# Designing an antibody Fv against HPr

The target is HPr, the phosphocarrier protein of the phosphotransferase system, from Caldicellulosiruptor.

Target sequence: MQSLHMKIENSQGISSRAAALLVQVASKFKSLILVEKDEKRANAKSIMGLMSLMVDYGDEITIITDGEDEKEALEAVLRLIQSDFSEQVADEITQQEIKKENNEENDKENNEDDNE

Starting heavy (HC) and light (LC) chains, each numbered sequentially: VH: EVQLLESGGGLVQPGGSLRLSCAASGFTFSDYYMSWVRQAPGKGLEWVSSISGSGGSTYYADSVKGRFTISRDNSKNTLYLQMNSLRAEDTAVYYCARLYTEGYYYDYYLDVWGQGTTVTVSS VL: QAVLTQPASLSASPGASASLTCTLRSGVDVEFYSIYWYQQKPGSPPQYLLRYMSESSKQQGSGVPSRFSGSKDASANAGILLISGLQSEDEADYYCMISMSRRVVFGGGTKLTVL

Computed backbone of the complex, before any changes:
Amino acid sequence: MQSLHMKIENSQGISSRAAALLVQVASKFKSLILVEKDEKRANAKSIMGLMSLMVDYGDEITIITDGEDEKEALEAVLRLIQSDFSEQVADEITQQEIKKENNEENDKENNEDDNE
Amino acid sequence: EVQLLESGGGLVQPGGSLRLSCAASGFTFSDYYMSWVRQAPGKGLEWVSSISGSGGSTYYADSVKGRFTISRDNSKNTLYLQMNSLRAEDTAVYYCARLYTEGYYYDYYLDVWGQGTTVTVSS
Amino acid sequence: QAVLTQPASLSASPGASASLTCTLRSGVDVEFYSIYWYQQKPGSPPQYLLRYMSESSKQQGSGVPSRFSGSKDASANAGILLISGLQSEDEADYYCMISMSRRVVFGGGTKLTVL
């Protein structure tokens, strides 16, 4: 389990557009990813969950990740927030994770074929 | 060895005041959040208050807010609970406990407990 | 509306297993919290047993036997303490706990009797 406490300095907070980009990034990881504000936790893979937190400029949140890729998940979410929810950054992270998934699947297939 | 030793419990009338102390040893006291937890006779555990390592942040249960004040003196390795406007329902064993956090600002738990000190509020 | 609810008592035979539940109230999702467990014997302070978040994120307290384990039942919104191979010294009160950023929340406790 990994966590990071931070203050939101994004002028729009977590808007509906920011929440959609966060869901896009978070959904590429196998780990559980939570955002906490004021004793409420929401799954970062749920746009309805994120919007229910009503995160504004200046709010303090905690990001919590738990799973096999928890460190990478935390780093990716932090990178997206620090980029002020840049669509280009979200796309870069998403493409990097797609490439990792394809490489892992191909390696398993080749190993199984070699065994036959 | 990590040790916590509470003192200052006793018999007090409703509306009275009492100050509890907890002497800490065997660890770097200022690195840890500390808590008070109480247990009324024959009842369960009730969290009362917590304080940050520096003393800069304090937290209270709704049942004691405005009446109790948690504090610490890091030069004496001592935790305090000032209890004012005491009520019969404050009668309990009061435990001092150390909060452990696993290296990041997330969930924490009470890893070391003292033996407790008894507070009785009765006319 | 308590945040954590535990049954008041449970009995089981020596050598059997006991399954102690800790149910979170509606709106507090058990999958989002680490569940901490404490044992308290008569006349003694509570002692930390273990933490369970997931199979990849769990911790056994120092000196706690491996026959104590944690799990979750998501459909019941509950944390579970399993004690296998029950021994007479396991007779105690058991408390669950969660941390909610600014406060610590205990369950009401379960008295386990081994007979």
């Amino acid at each position: 389990m990994q966590s990071l406490h931070m203050k939101i300095e994004n002028s729009q907070g977590i808007s509906s557009r920011a929440a959609a980009l966060l869901v896009q990034v978070a959904s590429k990881f196998k780990s559980l990813i939570l955002v906490e504000k004021d004793e409420k936790r929401a799954n970062a893979k749920s746009i309805m969950g994120l919007m229910s937190l009503m995160v504004d400029y200046g709010d303090e949140i905690t990001i919590i990740t738990d799973g096999e890729d928890e460190k990478e998940a935390l780093e990716a979410v932090l990178r997206l927030i620090q980029s002020d929810f840049s669509e280009q950054v979200a796309d870069e992270i998403t493409q990097q994770e797609i490439k990792k998934e394809n490489n892992e699947e191909n390696d398993k297939e080749n190993n199984e074929d070699d065994n036959e | 060895e990590v040790q916590l030793l509470e003192s200052g419990g006793g018999l007090v009338q409703p509306g009275g005041s009492l100050r509890l102390s907890c002497a800490a040893s065997g660890f770097t006291f200022s690195d840890y959040y500390m808590s008070w937890v109480r247990q009324a006779p024959g009842k369960g555990l009730e969290w009362v208050s917590s304080i940050s390592g520096s003393g800069g942040s304090t937290y209270y249960a709704d049942s004691v807010k405005g009446r109790f004040t948690i504090s610490r003196d890091n030069s004496k390795n001592t935790l305090y609970l000032q209890m004012n406007s005491l009520r019969a329902e404050d009668t309990a064993v009061y435990y001092c406990a150390r909060l452990y956090t696993e290296g990041y600002y997330y969930d924490y738990y009470l890893d070391v407990w003292g033996q407790g000190t008894t507070v009785t509020v009765s006319s | 509306q308590a945040v954590l609810t535990q049954p008041a008592s449970l009995s089981a035979s020596p050598g059997a297993s006991a399954s102690l539940t800790c149910t979170l109230r509606s709106g507090v999702d058990v999958e989002f919290y680490s569940i901490y467990w404490y044992q308290q014997k008569p006349g003694s302070p509570p002692q930390y047993l273990l933490r369970y978040m997931s199979e990849s994120s769990k911790q056994q307290g120092s000196g706690v036997p491996s026959r104590f384990s944690g799990s979750k039942d998501a459909s019941a919104n509950a944390g579970i303490l399993l004690i296998s191979g029950l021994q007479s010294e396991d007779e105690a009160d058991y408390y669950c706990m969660i941390s909610m950023s600014r406060r610590v929340v205990f369950g009401g406790g379960t008295k386990l009797t081994v007979l």

All structures and binding changes here are computed predictions, unconfirmed by measurement.

## The CDR-H3 loop

HC Y105 rests against target H5. Is the HC Y105S candidate predicted to bind worse?

No, better, and the mutation is kept. The serine forms a backbone hydrogen bond with target S3, while neighboring HC Y106 shifts from target M1 and S3 to H5 and T62. Removing the ring probably lets the loop settle differently along this strand.

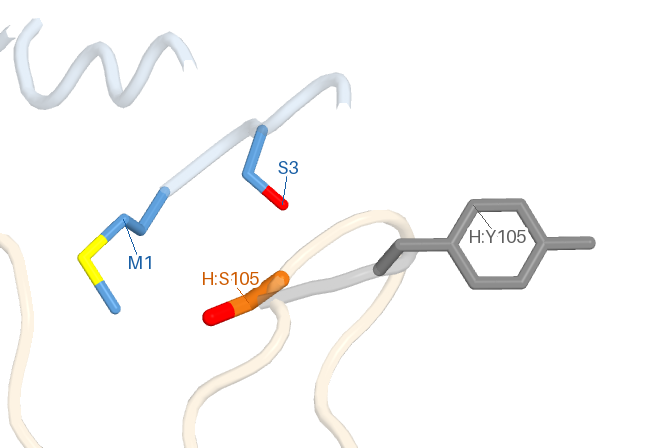
HC Y105S near target M1 and S3, with the old binder overlaid on the new pose, the old side chain gray, the new one orange and target residues blue. Throughout, dashed lines are the polar contacts of just the one model drawn; some don't hold up in repeat predictions, and the text doesn't count them.

HC Y106 now lies against target H5 and T62, and LC S34 grazes target M1. Which is expected to bind more strongly, a candidate with HC Y106S and LC S34A or the best design so far?

The candidate appears stronger, and both mutations carry forward. HC S106 sits against target M1 and S3, while LC A34 still only grazes M1. Less bulk may again suit the loop, but neither mutation can be credited alone.

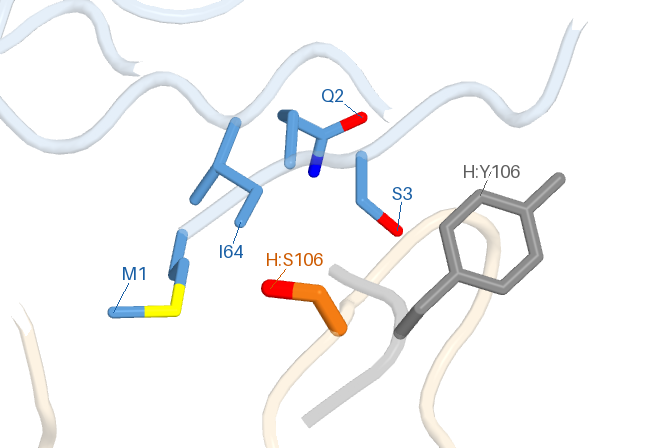
HC Y106S near target M1, Q2, S3 and I64, with the old binder overlaid on the new pose.

## CDR-L3 and CDR-L1

LC M100 leans on target E39. If we make LC M100R, do we lose affinity?

Yes, predicted affinity falls, so methionine stays. Arginine keeps the contact and adds a hydrogen bond to the backbone of target E39. However, LC Y33 loses its own bond to that backbone, and LC R102 loses its salt bridge to target E60. These losses may outweigh the appeal of pairing opposite charges.

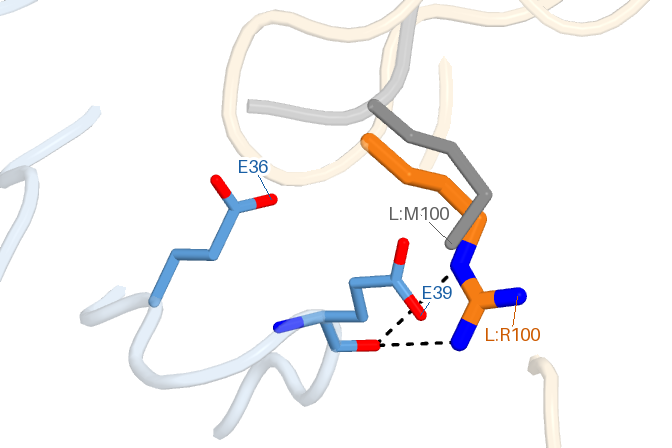
LC M100R beside target E36 and E39.

LC F32 nestles against target L34, R41 and A42, with a backbone hydrogen bond to R41. Does LC F32Y retain, exceed or fall short of the binding of the best design so far?

It retains about the same predicted binding and is not adopted. Tyrosine keeps the backbone bond and the packing against target L34 and R41, though not A42. The shared aromatic ring seems to do the work, with no clear benefit from the hydroxyl.

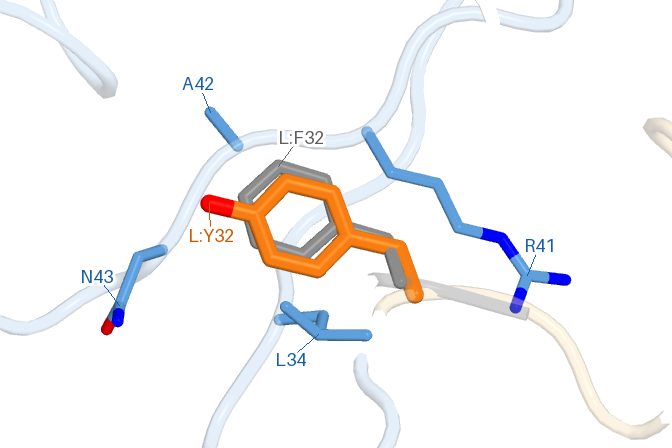
LC F32Y among target L34, R41, A42 and N43.

LC F32I replaces that same ring, on target L34, R41 and A42, with a branched aliphatic side chain. Is predicted binding up, down or flat?

Down sharply, and phenylalanine remains. The candidate cannot be placed reliably on the target, so its contacts are unknown. Since tyrosine is tolerated, this patch probably needs a flat ring as well as hydrophobicity.

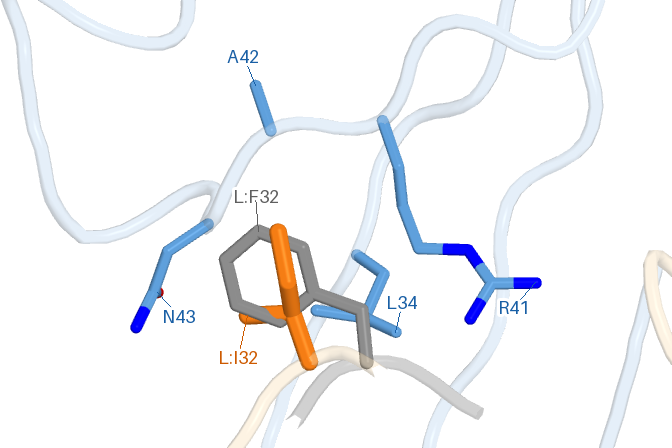
LC F32I with target L34, R41, A42 and N43.

LC R103 forms a salt bridge with target E39. Is the LC R103E candidate going to bind worse?

Yes, it is predicted to, and it is dropped. The glutamate puts a negative charge close to target E39, probably turning attraction into repulsion. The LC Y33 bond to target E39 and the LC R102 bridge to target E60 also disappear.

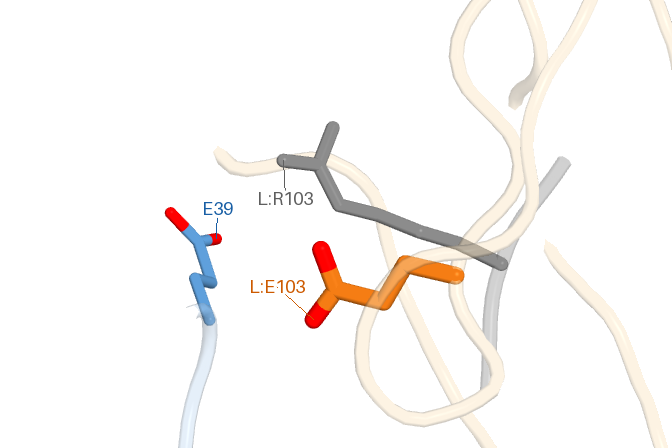
LC R103E next to target E39.

LC R103Y exchanges the arginine paired with target E39 for an uncharged ring. Which binds more strongly, this candidate or the best design so far?

The prediction favors the best design so far, so arginine stays. Tyrosine lies against target E39 and hydrogen-bonds to it, while LC Y33 loses its bond to that residue's backbone. Together, the substitutions suggest that positive charge matters here and that a neutral hydrogen bond cannot replace it.

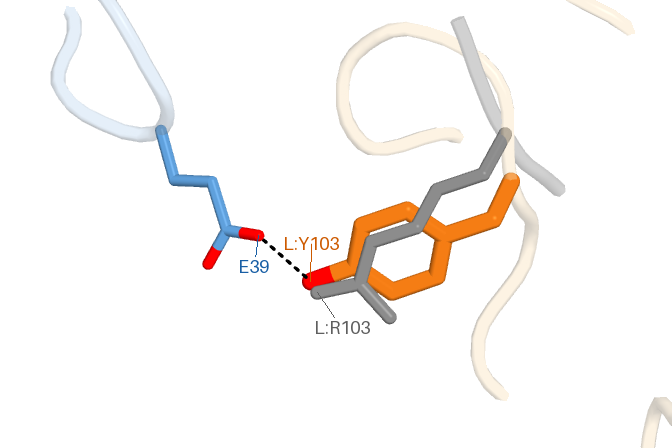
LC R103Y next to target E39.

## CDR-H3 and CDR-L3

HC S105 only brushes target M1 and Q2. Does making HC S105T cost affinity?

Yes, computed affinity drops, and serine is kept. Threonine makes similarly faint contact, with target M1 and S3, so the contacts do not explain the loss. With serine also ahead of tyrosine, the loop may prefer a very small residue here.

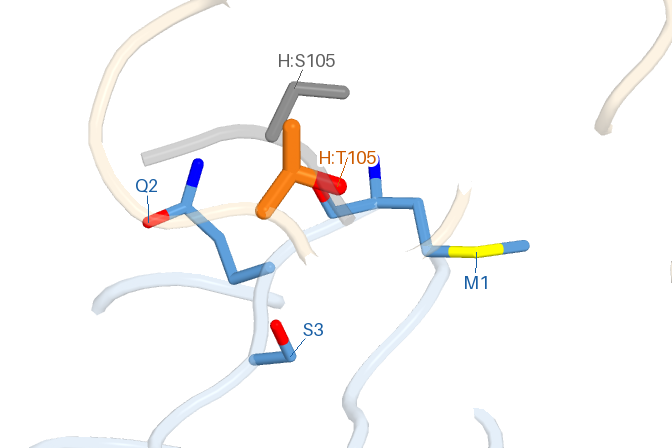
HC S105T near target M1, Q2 and S3.

LC S99 is just within reach of target R41. Does LC S99Q match, exceed or fall short of the best design so far?

It exceeds it in predicted binding and carries forward. Glutamine still hardly contacts target R41. Elsewhere, HC S106 gains a hydrogen bond to the backbone of target M1, and LC Y33 loses its bond to target E39. The benefit may be indirect, through a shift in how the binder sits.

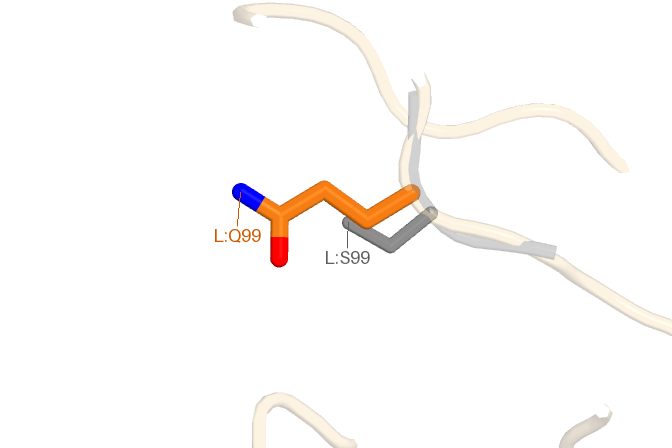
LC S99Q, with no target residue close enough to be drawn.

HC S105 skims target M1, Q2 and S3, while LC M100 rests on target E39. After HC S105Y and LC M100R together, is modelled binding up, down or flat?

Down, and neither is kept. The tyrosine only grazes target S3, the arginine again bonds to the backbone of target E39, and HC S106 loses its hold on target M1. Each of these residues has fared worse separately, so both may contribute.

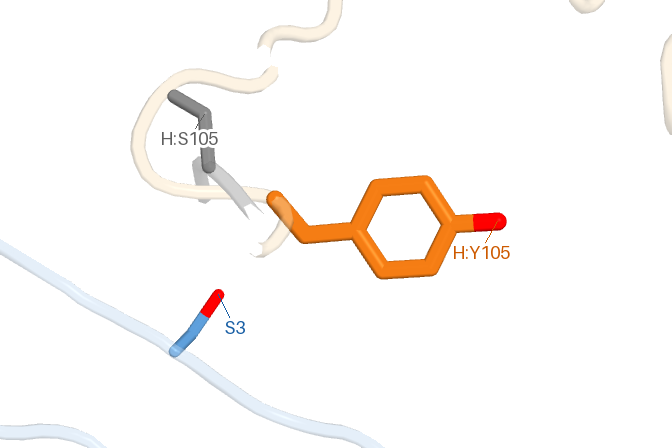
HC S105Y near target S3, with the old binder overlaid on the new pose.

LC M100K puts lysine where methionine meets target E39. Is this candidate expected to bind worse?

Yes, far worse, and it is discarded. No dependable model of the complex emerges to show why. With arginine also unfavorable, the position seems to prefer neutral packing to positive charge, despite the acidic partner.

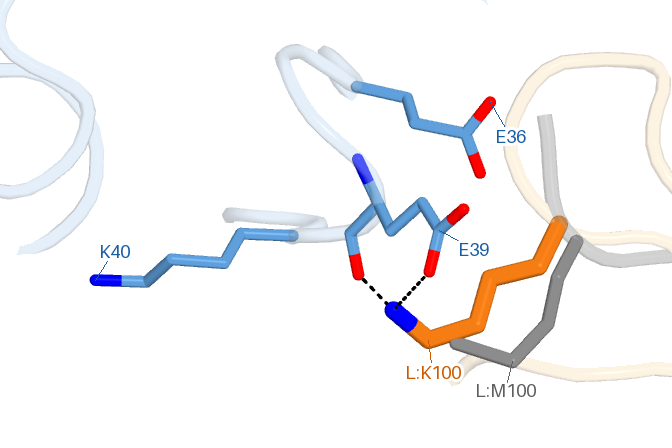
LC M100K with target E36, E39 and K40.

## CDR-L2 and the CDR3 loops

LC S54 scarcely reaches target D66. Between LC S54Q and the best design so far, which is predicted to bind more strongly?

The candidate appears stronger and takes over as the best design so far. Glutamine hydrogen-bonds to both the backbone and the side chain of target D66. Its extra length likely carries a polar group across a gap that serine spans poorly.

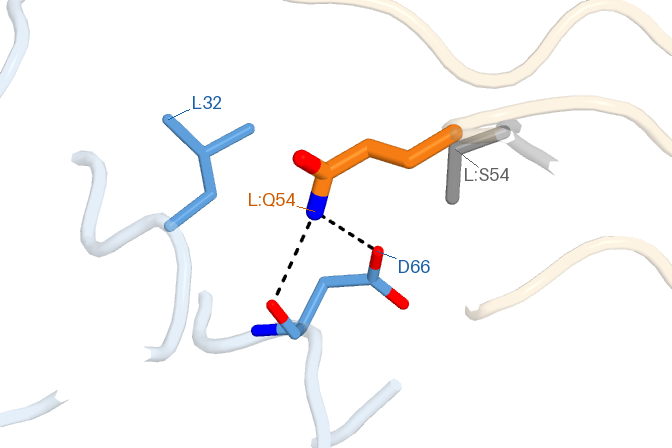
LC S54Q beside target L32 and D66.

HC Y104 pairs backbone to backbone with target S3 and lies against L4, while HC D107 lightly contacts target M1. If we make HC Y104K and HC D107R, do we lose affinity?

Yes, predicted affinity falls steeply, and both are set aside. The binding geometry is too uncertain to read contacts from. Losing the ring or making the loop more positive could be responsible, but the effects cannot be separated.

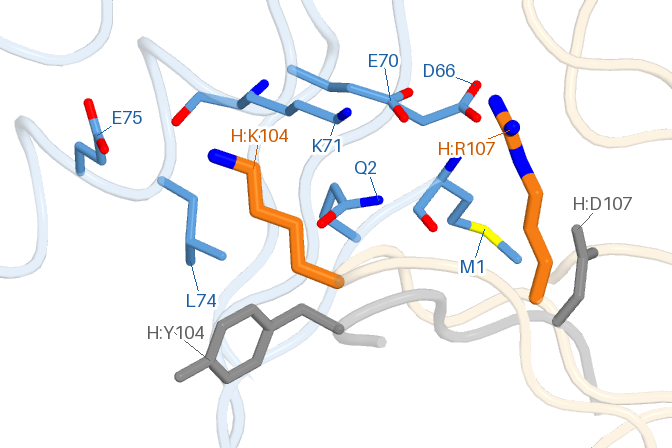
HC Y104K and HC D107R overlaid on the earlier design's pose, with target M1, Q2, D66, E70, K71, L74 and E75.

LC Q99 now has a backbone hydrogen bond with target R41. Does LC Q99D retain, exceed or fall short of the current binding?

It is predicted to fall short, so glutamine stays. Aspartate keeps the backbone bond but gains no salt bridge to target R41, and LC R102 loses its bridge to target E60. Negative charge may be unwelcome in a loop facing several target glutamates.

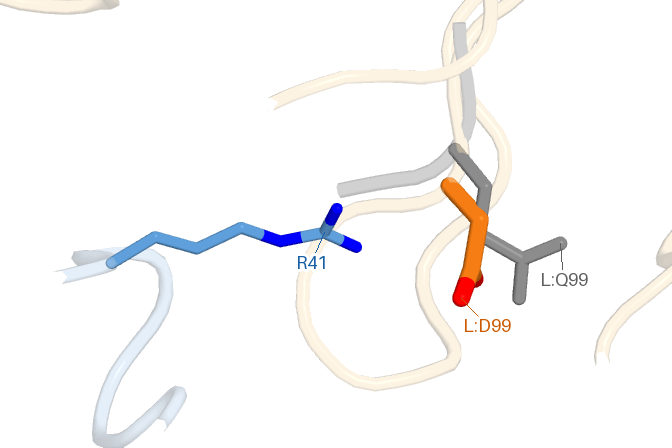
LC Q99D near target R41.

HC D107 has only a glancing contact with target M1. Up, down or flat: where does computed binding go after HC D107Y?

Down, and aspartate remains. Tyrosine packs against target M1 and hydrogen-bonds to D66, and the loop gains other bonds to target Q2 and S3. But HC Y104 loses its backbone pairing with target S3, LC A34 its contact with target M1, and LC Q99 its bond to target R41. Fitting the ring in apparently disturbs more than it adds.

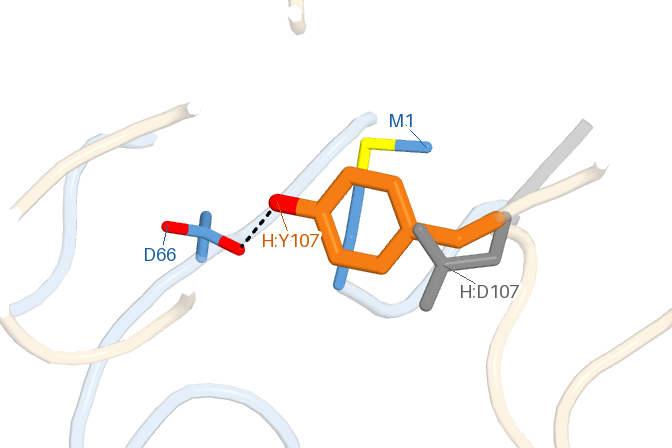
HC D107Y beside target M1 and D66.

## The whole interface

The best design overall combines HC Y105S and Y106S with LC S34A, S54Q and S99Q. It is predicted to bind far better than the starting design, and its interface is modelled with confidence.

Its sequence: VH: EVQLLESGGGLVQPGGSLRLSCAASGFTFSDYYMSWVRQAPGKGLEWVSSISGSGGSTYYADSVKGRFTISRDNSKNTLYLQMNSLRAEDTAVYYCARLYTEGYSSDYYLDVWGQGTTVTVSS VL: QAVLTQPASLSASPGASASLTCTLRSGVDVEFYAIYWYQQKPGSPPQYLLRYMQESSKQQGSGVPSRFSGSKDASANAGILLISGLQSEDEADYYCMIQMSRRVVFGGGTKLTVL

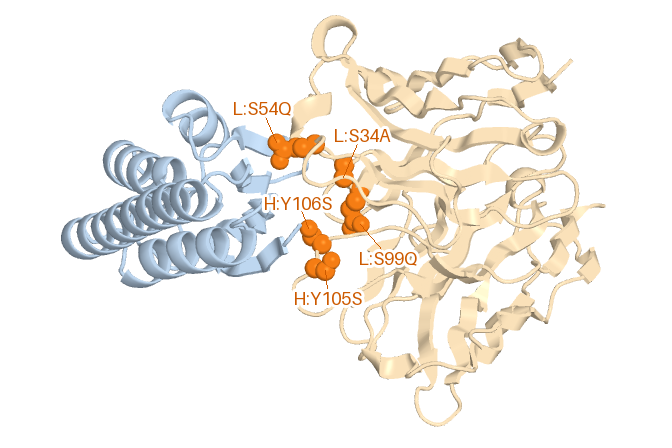
The final complex, with the target pale blue, the binder pale orange and side chains that differ from the start as orange spheres.

Along target M1 to L4, the predictions favor a CDR-H3 that pairs backbone to backbone, through HC Y104 and S106, with a small serine at HC 105. They favor an aromatic ring at LC 32 against target L34 and R41, and a long polar glutamine at LC 54 to reach target D66, which LC M53 and S57 also contact.

In CDR-L3, they favor glutamine at LC 99, neutral methionine at LC 100, and arginines at LC 102 and 103 to bridge target E60 and E39, respectively.

They argue against added bulk at HC 105 or 107, isoleucine at LC 32, positive charge at LC 100, negative charge at LC 99 and loss of the positive charge at LC 103. A new contact seems worth little when it displaces those already holding the interface together.